Researcher: The target is a SnoaL-like domain-containing protein, with this sequence: MRWFESSRPSSVTGAPFGDRLPRVLDAFARGDLEEAAGCFSAEAEYREAGAEAVRGREGIAAHFARYAAAGPAWRFEVDEVVRDGDRACVVYRFLVAGGAGEPWRERAGCATVHLDRDGLIAAWREYRG

The starting design is a 77-residue minibinder: NLLEAAVYIYGEYMRRAESEELRRIYKEAFERFMKKVEELLGRMKSPEEREKLSRELRRAVFEFVRELRREAEEAAQ

The predicted pose of the binder on its target:
Amino acid sequence: MRWFESSRPSSVTGAPFGDRLPRVLDAFARGDLEEAAGCFSAEAEYREAGAEAVRGREGIAAHFARYAAAGPAWRFEVDEVVRDGDRACVVYRFLVAGGAGEPWRERAGCATVHLDRDGLIAAWREYRG
Amino acid sequence: NLLEAAVYIYGEYMRRAESEELRRIYKEAFERFMKKVEELLGRMKSPEEREKLSRELRRAVFEFVRELRREAEEAAQ
């Protein structure tokens, strides 16, 4: 799915300069956690479902580095994006590798996203479906 | 912070290493990483380069982590 397509008129061109939402979604889809971390603002909030918030670009990068070092193989697939200006809801599936020969486990979710004036992600909060 | 995470990750890899050869490989990777960090910090002469330095530091950390993981996976084959 190409992020560049606009939706119907109420939200067509509300994105701030330097919009990072398509970039972070592409980075997550490619498993590029370094690029993904760079899409967050210096004071951003990042919250996985059921977890405590991680604060700031540096904290988010540290969190992502630990996951890259020790986490299982995973995939992030976007099913739908609903966007209105500087706010969005991203409907996704998160797939995690199981043991050898086991199928990947799938978890559906939604993230609420808020972009700041510079187009950086100021908040990303995940909810379970 | 990010540098603290990198040092912690290095320590875990060293603790889990099953051979002296693998420990040597991780140590050499860590030394190259620390040299890069020192170079980046030594370039911080002005505030306007702060964001560029931050990006380069993130890159250095993630490259180091990817290298450790790759070496561990190859050794496990």

How does it sit?

Modeller: Every structure and binding effect here is a model's prediction, and none is an experimental result. The binder lays helices 1 and 3 against an alanine-rich, largely helical patch. From helix 1, L2, A5 and I9 cover target A61, A62, A65, R66 and A69, while Y13 hydrogen-bonds to the backbone of target A69.

From helix 3, F62 rests on target L33, E34, F64 and A65, and V65 on target A68 and A69. Binder R58 lies on target A61, near target R57. Binder E51 and R66 form salt bridges with target R57 and E34, respectively. Binder R59 also touches target E34, and binder R69 hydrogen-bonds to the backbone of target A68 and G71.

Researcher: What happens with F62Q, V65G and R66L, all in binder helix 3?

Modeller: This mutant is predicted to bind far worse, and it has no reliable pose. The swaps remove the ring on target L33 and F64, the valine on target A68 and A69, and a salt bridge to target E34. Glycine also tends to destabilize helices. Any of these could contribute.

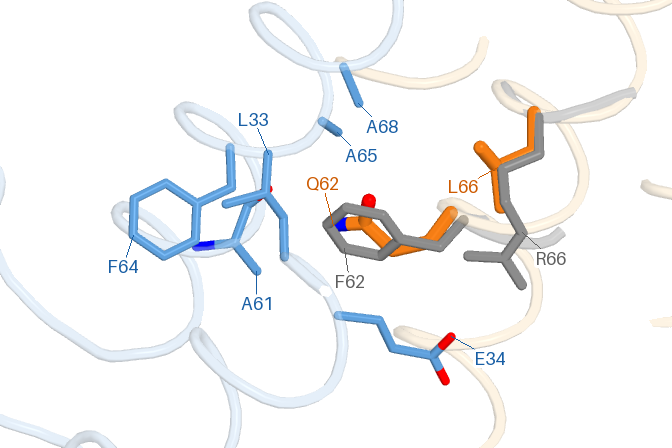
F62Q and R66L laid onto the earlier pose near target L33, E34 and F64, with old side chains gray, new ones orange and target residues blue. In every panel, a dashed line is a polar contact in that particular model; the text follows the consensus of the predictions, so the two can differ.

Researcher: And R58K in the same helix?

Modeller: Predicted binding is much weaker, with no dependable placement of the binder. Lysine keeps the positive charge that arginine holds near target R57, and may cover target A61 less well. The contacts don't explain so large a loss from so mild a swap.

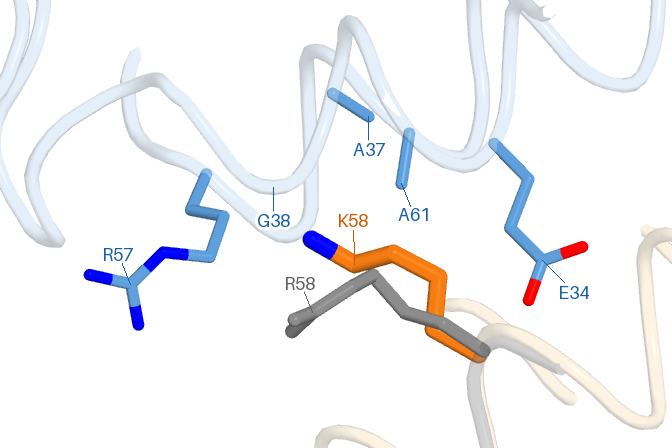
R58K laid onto the earlier pose near target R57 and A61.

Researcher: How about L2H in helix 1, with R58I and V65T in helix 3?

Modeller: That mutant is predicted to bind worse. Binder I58 packs against target R57 and A61, and T65 stays on target A68 and A69. But H2 only grazes target E58, giving up leucine's hold on target A61 and A62. Binder S54 gains a hydrogen bond to target E58, while binder R69 loses its bond to target G71. More polar side chains at 2 and 65 may suit the alanines poorly.

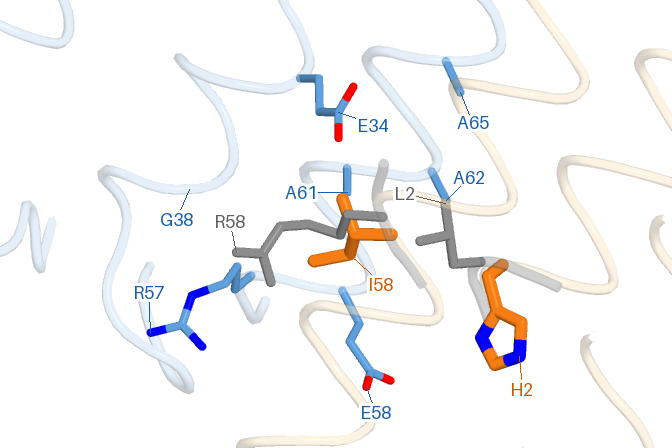
R58I and L2H near target R57, E58, A61 and A62.

Researcher: What does V65W do in helix 3?

Modeller: It is predicted to be very damaging, and no convincing pose emerges. Valine sits against target A68 and A69, whose short side chains bring the target backbone close. Tryptophan is probably too bulky for that space.

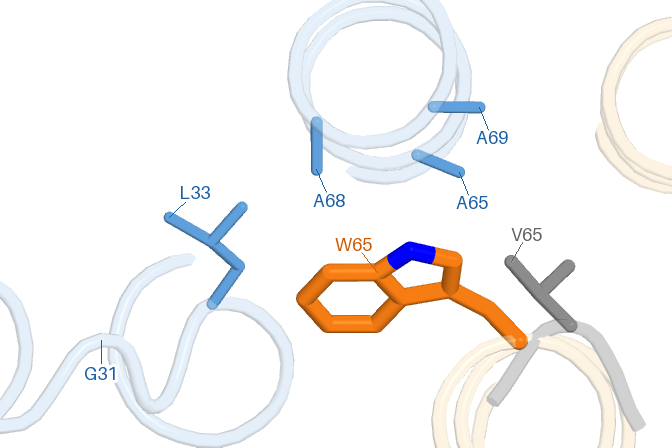
V65W near target A68 and A69.

Researcher: And R58I by itself?

Modeller: It is predicted to bind better and becomes the incumbent. Isoleucine packs against target R57, E58 and A61, probably helping by replacing a repelling charge with a compact nonpolar surface. Binder S54 again bonds to target E58, though binder R69 lets go of target G71 and binder R55 comes near the like-charged target R57. This points to L2H, V65T or both as the cost in the earlier triple mutant.

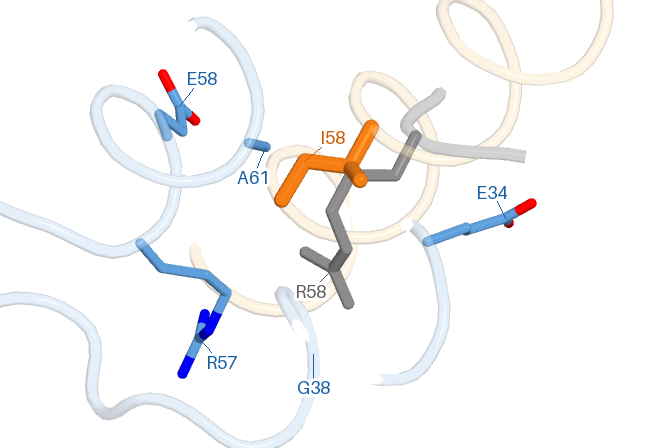
R58I near target R57, E58 and A61.

Researcher: On that incumbent, what about Y8N in helix 1, plus F62V and R66Y in helix 3?

Modeller: Predicted binding is far weaker, and the binder's position is uncertain. Binder Y8 no longer offers a ring to target R66, valine has less reach than F62 toward target L33 and F64, and tyrosine cannot form binder R66's salt bridge with target E34. Their separate effects can't be untangled.

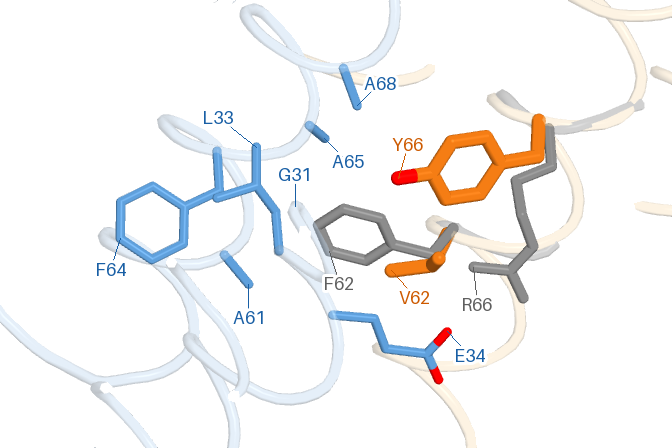
F62V and R66Y laid onto the earlier pose near target L33, E34 and F64.

Researcher: What about M14L in helix 1?

Modeller: It is predicted to be tolerated, with no gain, so the incumbent stays. Neither side chain makes lasting contact with the target, and both are nonpolar and comfortable in a helix.

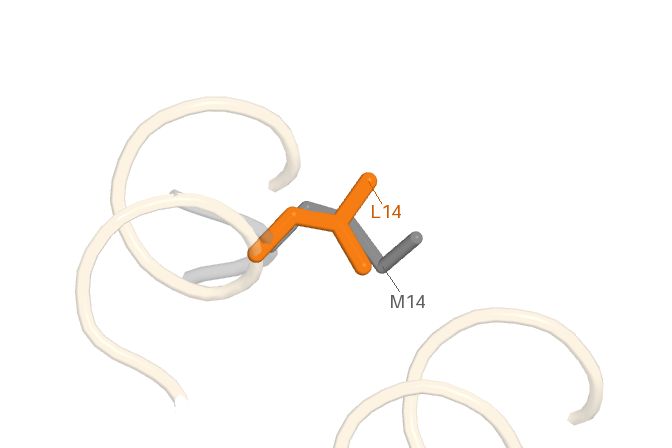
M14L, with no target residue close enough to draw.

Researcher: How do S54K, R55T and I58F fare together in helix 3?

Modeller: They are predicted to be highly damaging, leaving no trustworthy pose. Threonine removes binder R55's charge near target R20 and R57, but lysine adds a positive charge in place of the serine bonded to target E58. Phenylalanine may also crowd the space isoleucine fills over target A61.

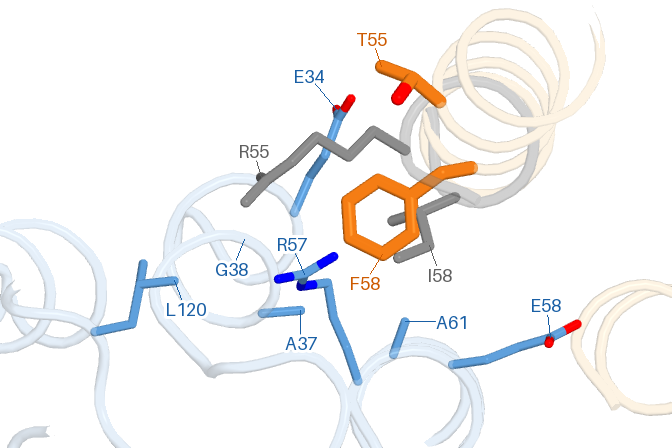
I58F and R55T near target E34, R57, E58 and A61.

Researcher: And Y8W in helix 1, M44R in a loop and E51K in helix 3?

Modeller: Predicted binding is stronger, and all three swaps join R58I in the incumbent. Binder W8 keeps tyrosine's contact with target R66 and extends to target A70, while binder Y13 now packs against target A69. Position 44 stays off the interface, and K51 gives up the salt bridge to target R57. Binder R55 is no longer close to that arginine, and binder R59 stops packing on target E34, though it has a salt bridge there. The broader ring is a plausible source of the gain, but no mutant isolates it.

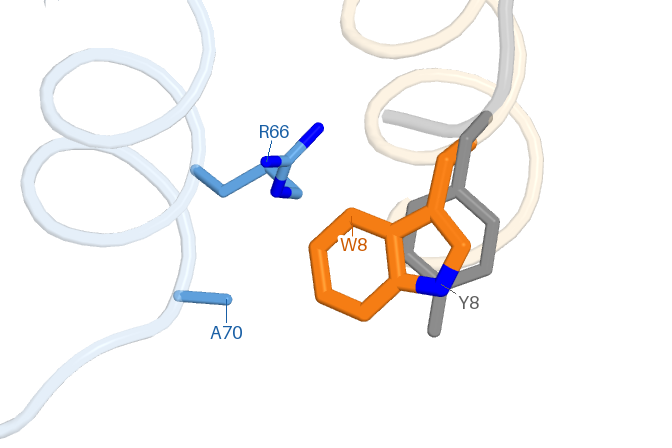
Y8W near target R66 and A70.

Researcher: What does I58P do to this incumbent?

Modeller: The mutant is predicted to bind much worse. Proline loses isoleucine's contacts with target R57 and A61. Binder S54 also parts from target E58, and binder F62 from target A61. Proline lacks the backbone hydrogen a helix needs, so it probably distorts this stretch.

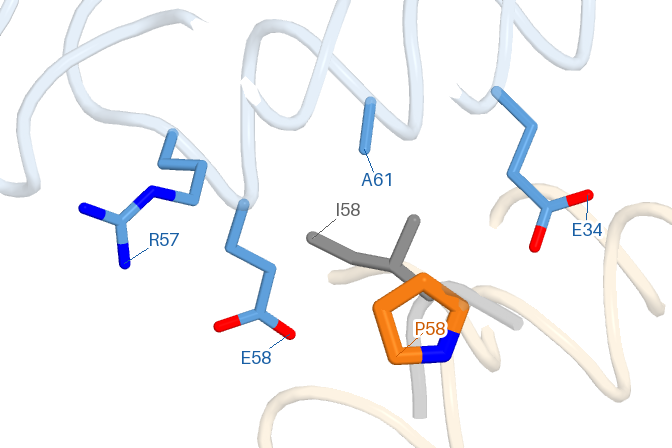
I58P near target R57, E58 and A61.

Researcher: What about S54Y, R59L and R69E along helix 3?

Modeller: Predicted binding is far weaker, and the binder docks differently. The old links to target E58, E34 and A68 disappear. Instead, binder Y54 hydrogen-bonds to target E80, L59 leans on target D84, and E69 pairs with target R125. These contacts belong to another pose and evidently don't make up for the original site.

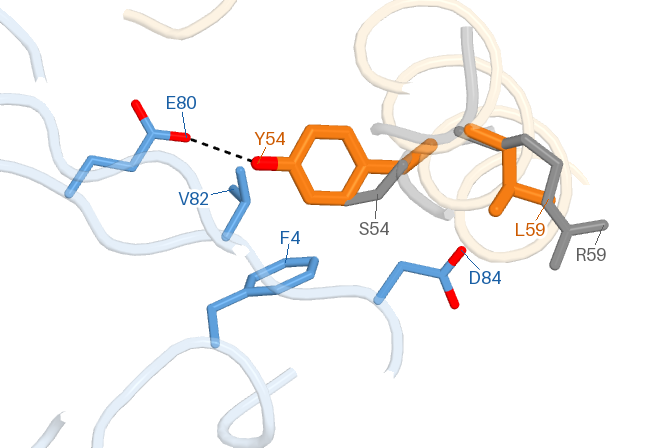
S54Y and R59L near target E80, V82 and D84, with the old binder laid onto the new pose.

Researcher: And E73A, further along that helix?

Modeller: Predicted binding is essentially unchanged, and the swap isn't kept. Neither residue holds on to the target, and alanine suits a helix.

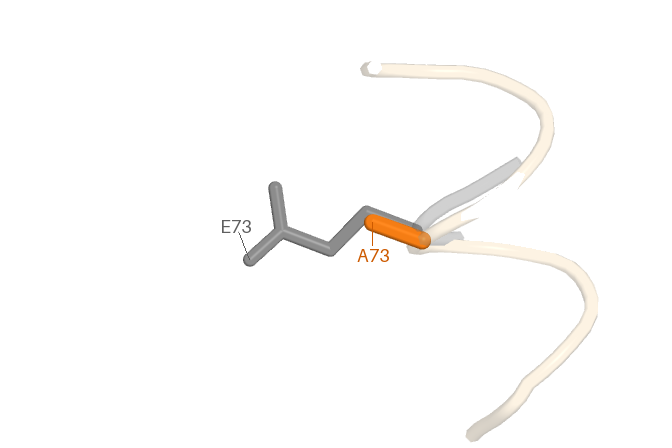
E73A, with no target residue within drawing range.

Researcher: How about N1S at the binder's tip?

Modeller: It is predicted to be neutral, so the incumbent stands. Both small polar residues merely brush target A62. Binder R55 comes near target R57 again, at no evident cost.

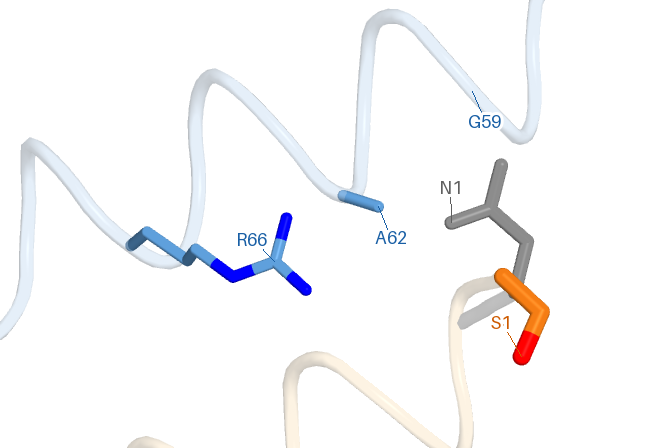
N1S near target G59, A62 and R66.

Researcher: What happens with I9K in helix 1?

Modeller: It is predicted to bind far worse, without a credible pose. Isoleucine nestles against target A65, R66 and A69. Lysine would bring a charge onto those alanines and next to a positive arginine, which probably explains the loss.

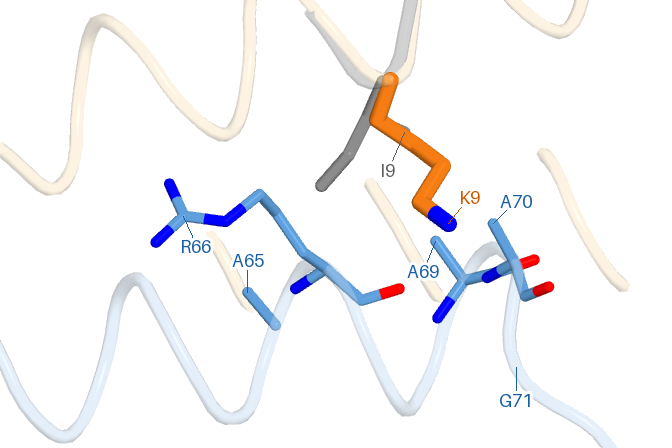
I9K laid onto the earlier pose near target A65, R66 and A69.

Researcher: And Y13S, one turn along?

Modeller: It is predicted to bind about as well, and isn't carried forward. Serine loses both the packing and the backbone hydrogen bond to target A69. However, binder R16 now touches target A70 and bonds to its backbone, while binder R69 settles against target A69. These neighbors may compensate.

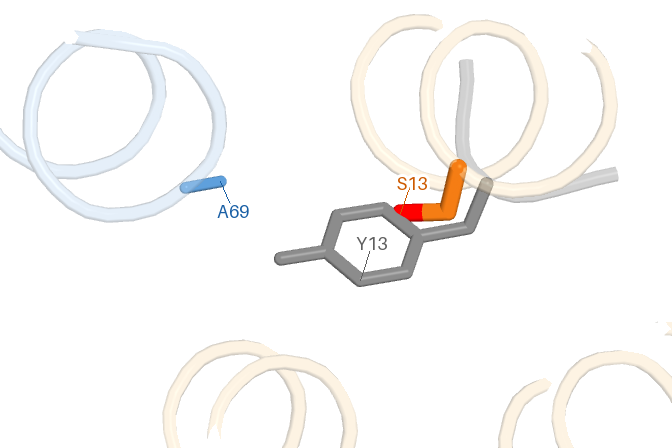
Y13S near target A69.

Researcher: What about R66S in binder helix 3?

Modeller: Predicted binding is much weaker. Serine is short and uncharged, so the salt bridge to target E34 goes, and binder W8 also loses target A70. This single swap suggests that the charge pair is an important anchor.

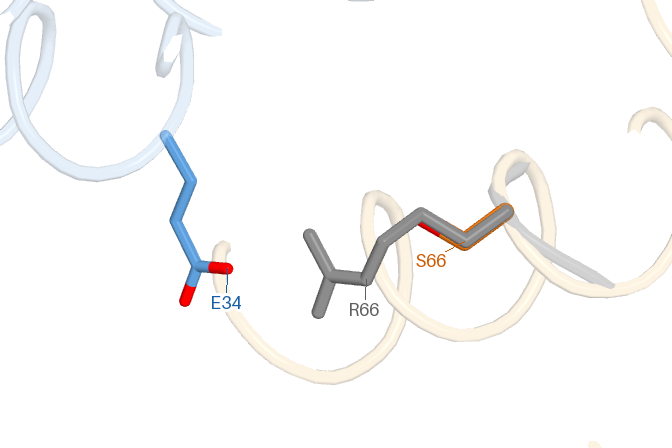
R66S near target E34.

Researcher: And S54N, I58T and R59F in that helix?

Modeller: Together they are predicted to be severely damaging. Binder N54 loses serine's hydrogen bond and only skims target E58. Binder T58 has just glancing contact with target E34 and A61, and F59 cannot keep the salt bridge to target E34. Threonine's smaller, more polar surface may matter, but all three positions loosen at once.

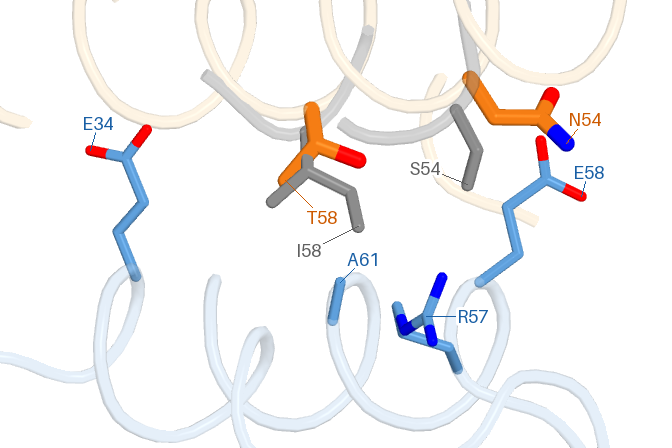
I58T and S54N near target R57, E58 and A61.

Researcher: How about E12Q in helix 1, with R59K and R69K in helix 3?

Modeller: This mutant is predicted to be tolerated, without displacing the incumbent. Position 12 remains off the interface, and binder K69 preserves the bond to target A68's backbone. Binder K59 only grazes target E34, so the salt bridge from 59 looks dispensable, at least while binder R66 is present.

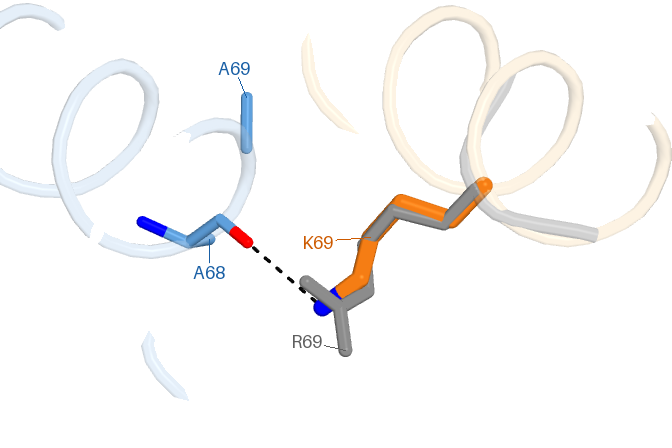
R69K near target A68 and A69.

Researcher: What about L2K in helix 1, with L57I and R59K in helix 3?

Modeller: It is predicted to bind far worse, and the pose shifts. Binder K2 gains a salt bridge to target E58 but abandons leucine's packing on target A61 and A62. Binder I57 loses a faint touch on target E58, K59 again only grazes target E34, and I58 comes off target R57. Since R59K is tolerated in the previous mutant, L2K is the likeliest cause, though L57I may contribute.

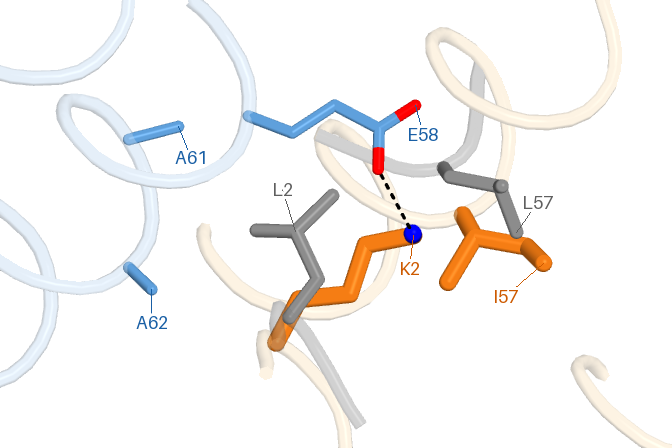
L2K and L57I near target E58, A61 and A62.

Researcher: Which design comes out best overall?

Modeller: The one carrying Y8W, M44R, E51K and R58I. It is predicted to bind far better than the start, with a confidently modelled interface. Its sequence is: NLLEAAVWIYGEYMRRAESEELRRIYKEAFERFMKKVEELLGRRKSPEERKKLSRELIRAVFEFVRELRREAEEAAQ

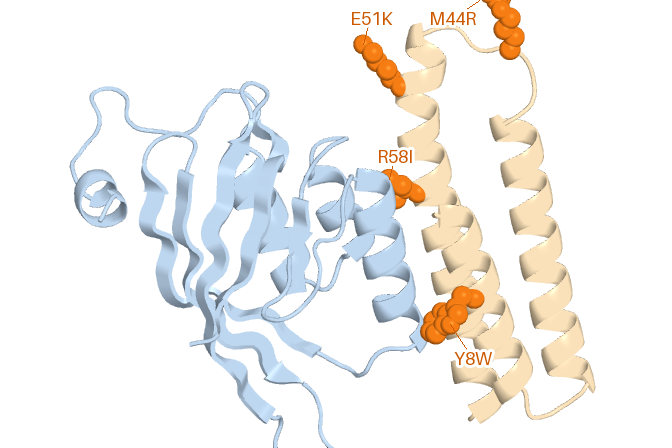
The whole final complex, with the target pale blue, the binder pale orange and side chains that differ from the start as orange spheres.

Researcher: So what does this target want from a binder?

Modeller: The predictions favor nonpolar side chains sized to fit its alanine-rich helix. Single swaps support isoleucine at binder 58 over target A61, isoleucine at 9 against target A65 and A69, and a compact residue such as valine at 65. They also support arginine at binder 66, paired with target E34.

Combined swaps suggest, less firmly, leucine at binder 2, phenylalanine at 62 against target L33 and F64, tryptophan at 8 across target R66 and A70, and serine at 54 bonded to target E58. Binder positions 1, 13, 14 and 73 accept the swaps tried, and 59 and 69 accept lysine.

The predictions disfavor positive charge at binder 9 or 58, a bulky ring at 65, proline at 58 and losing the arginine at 66. They also caution against trading close packing on the alanines for a new salt bridge.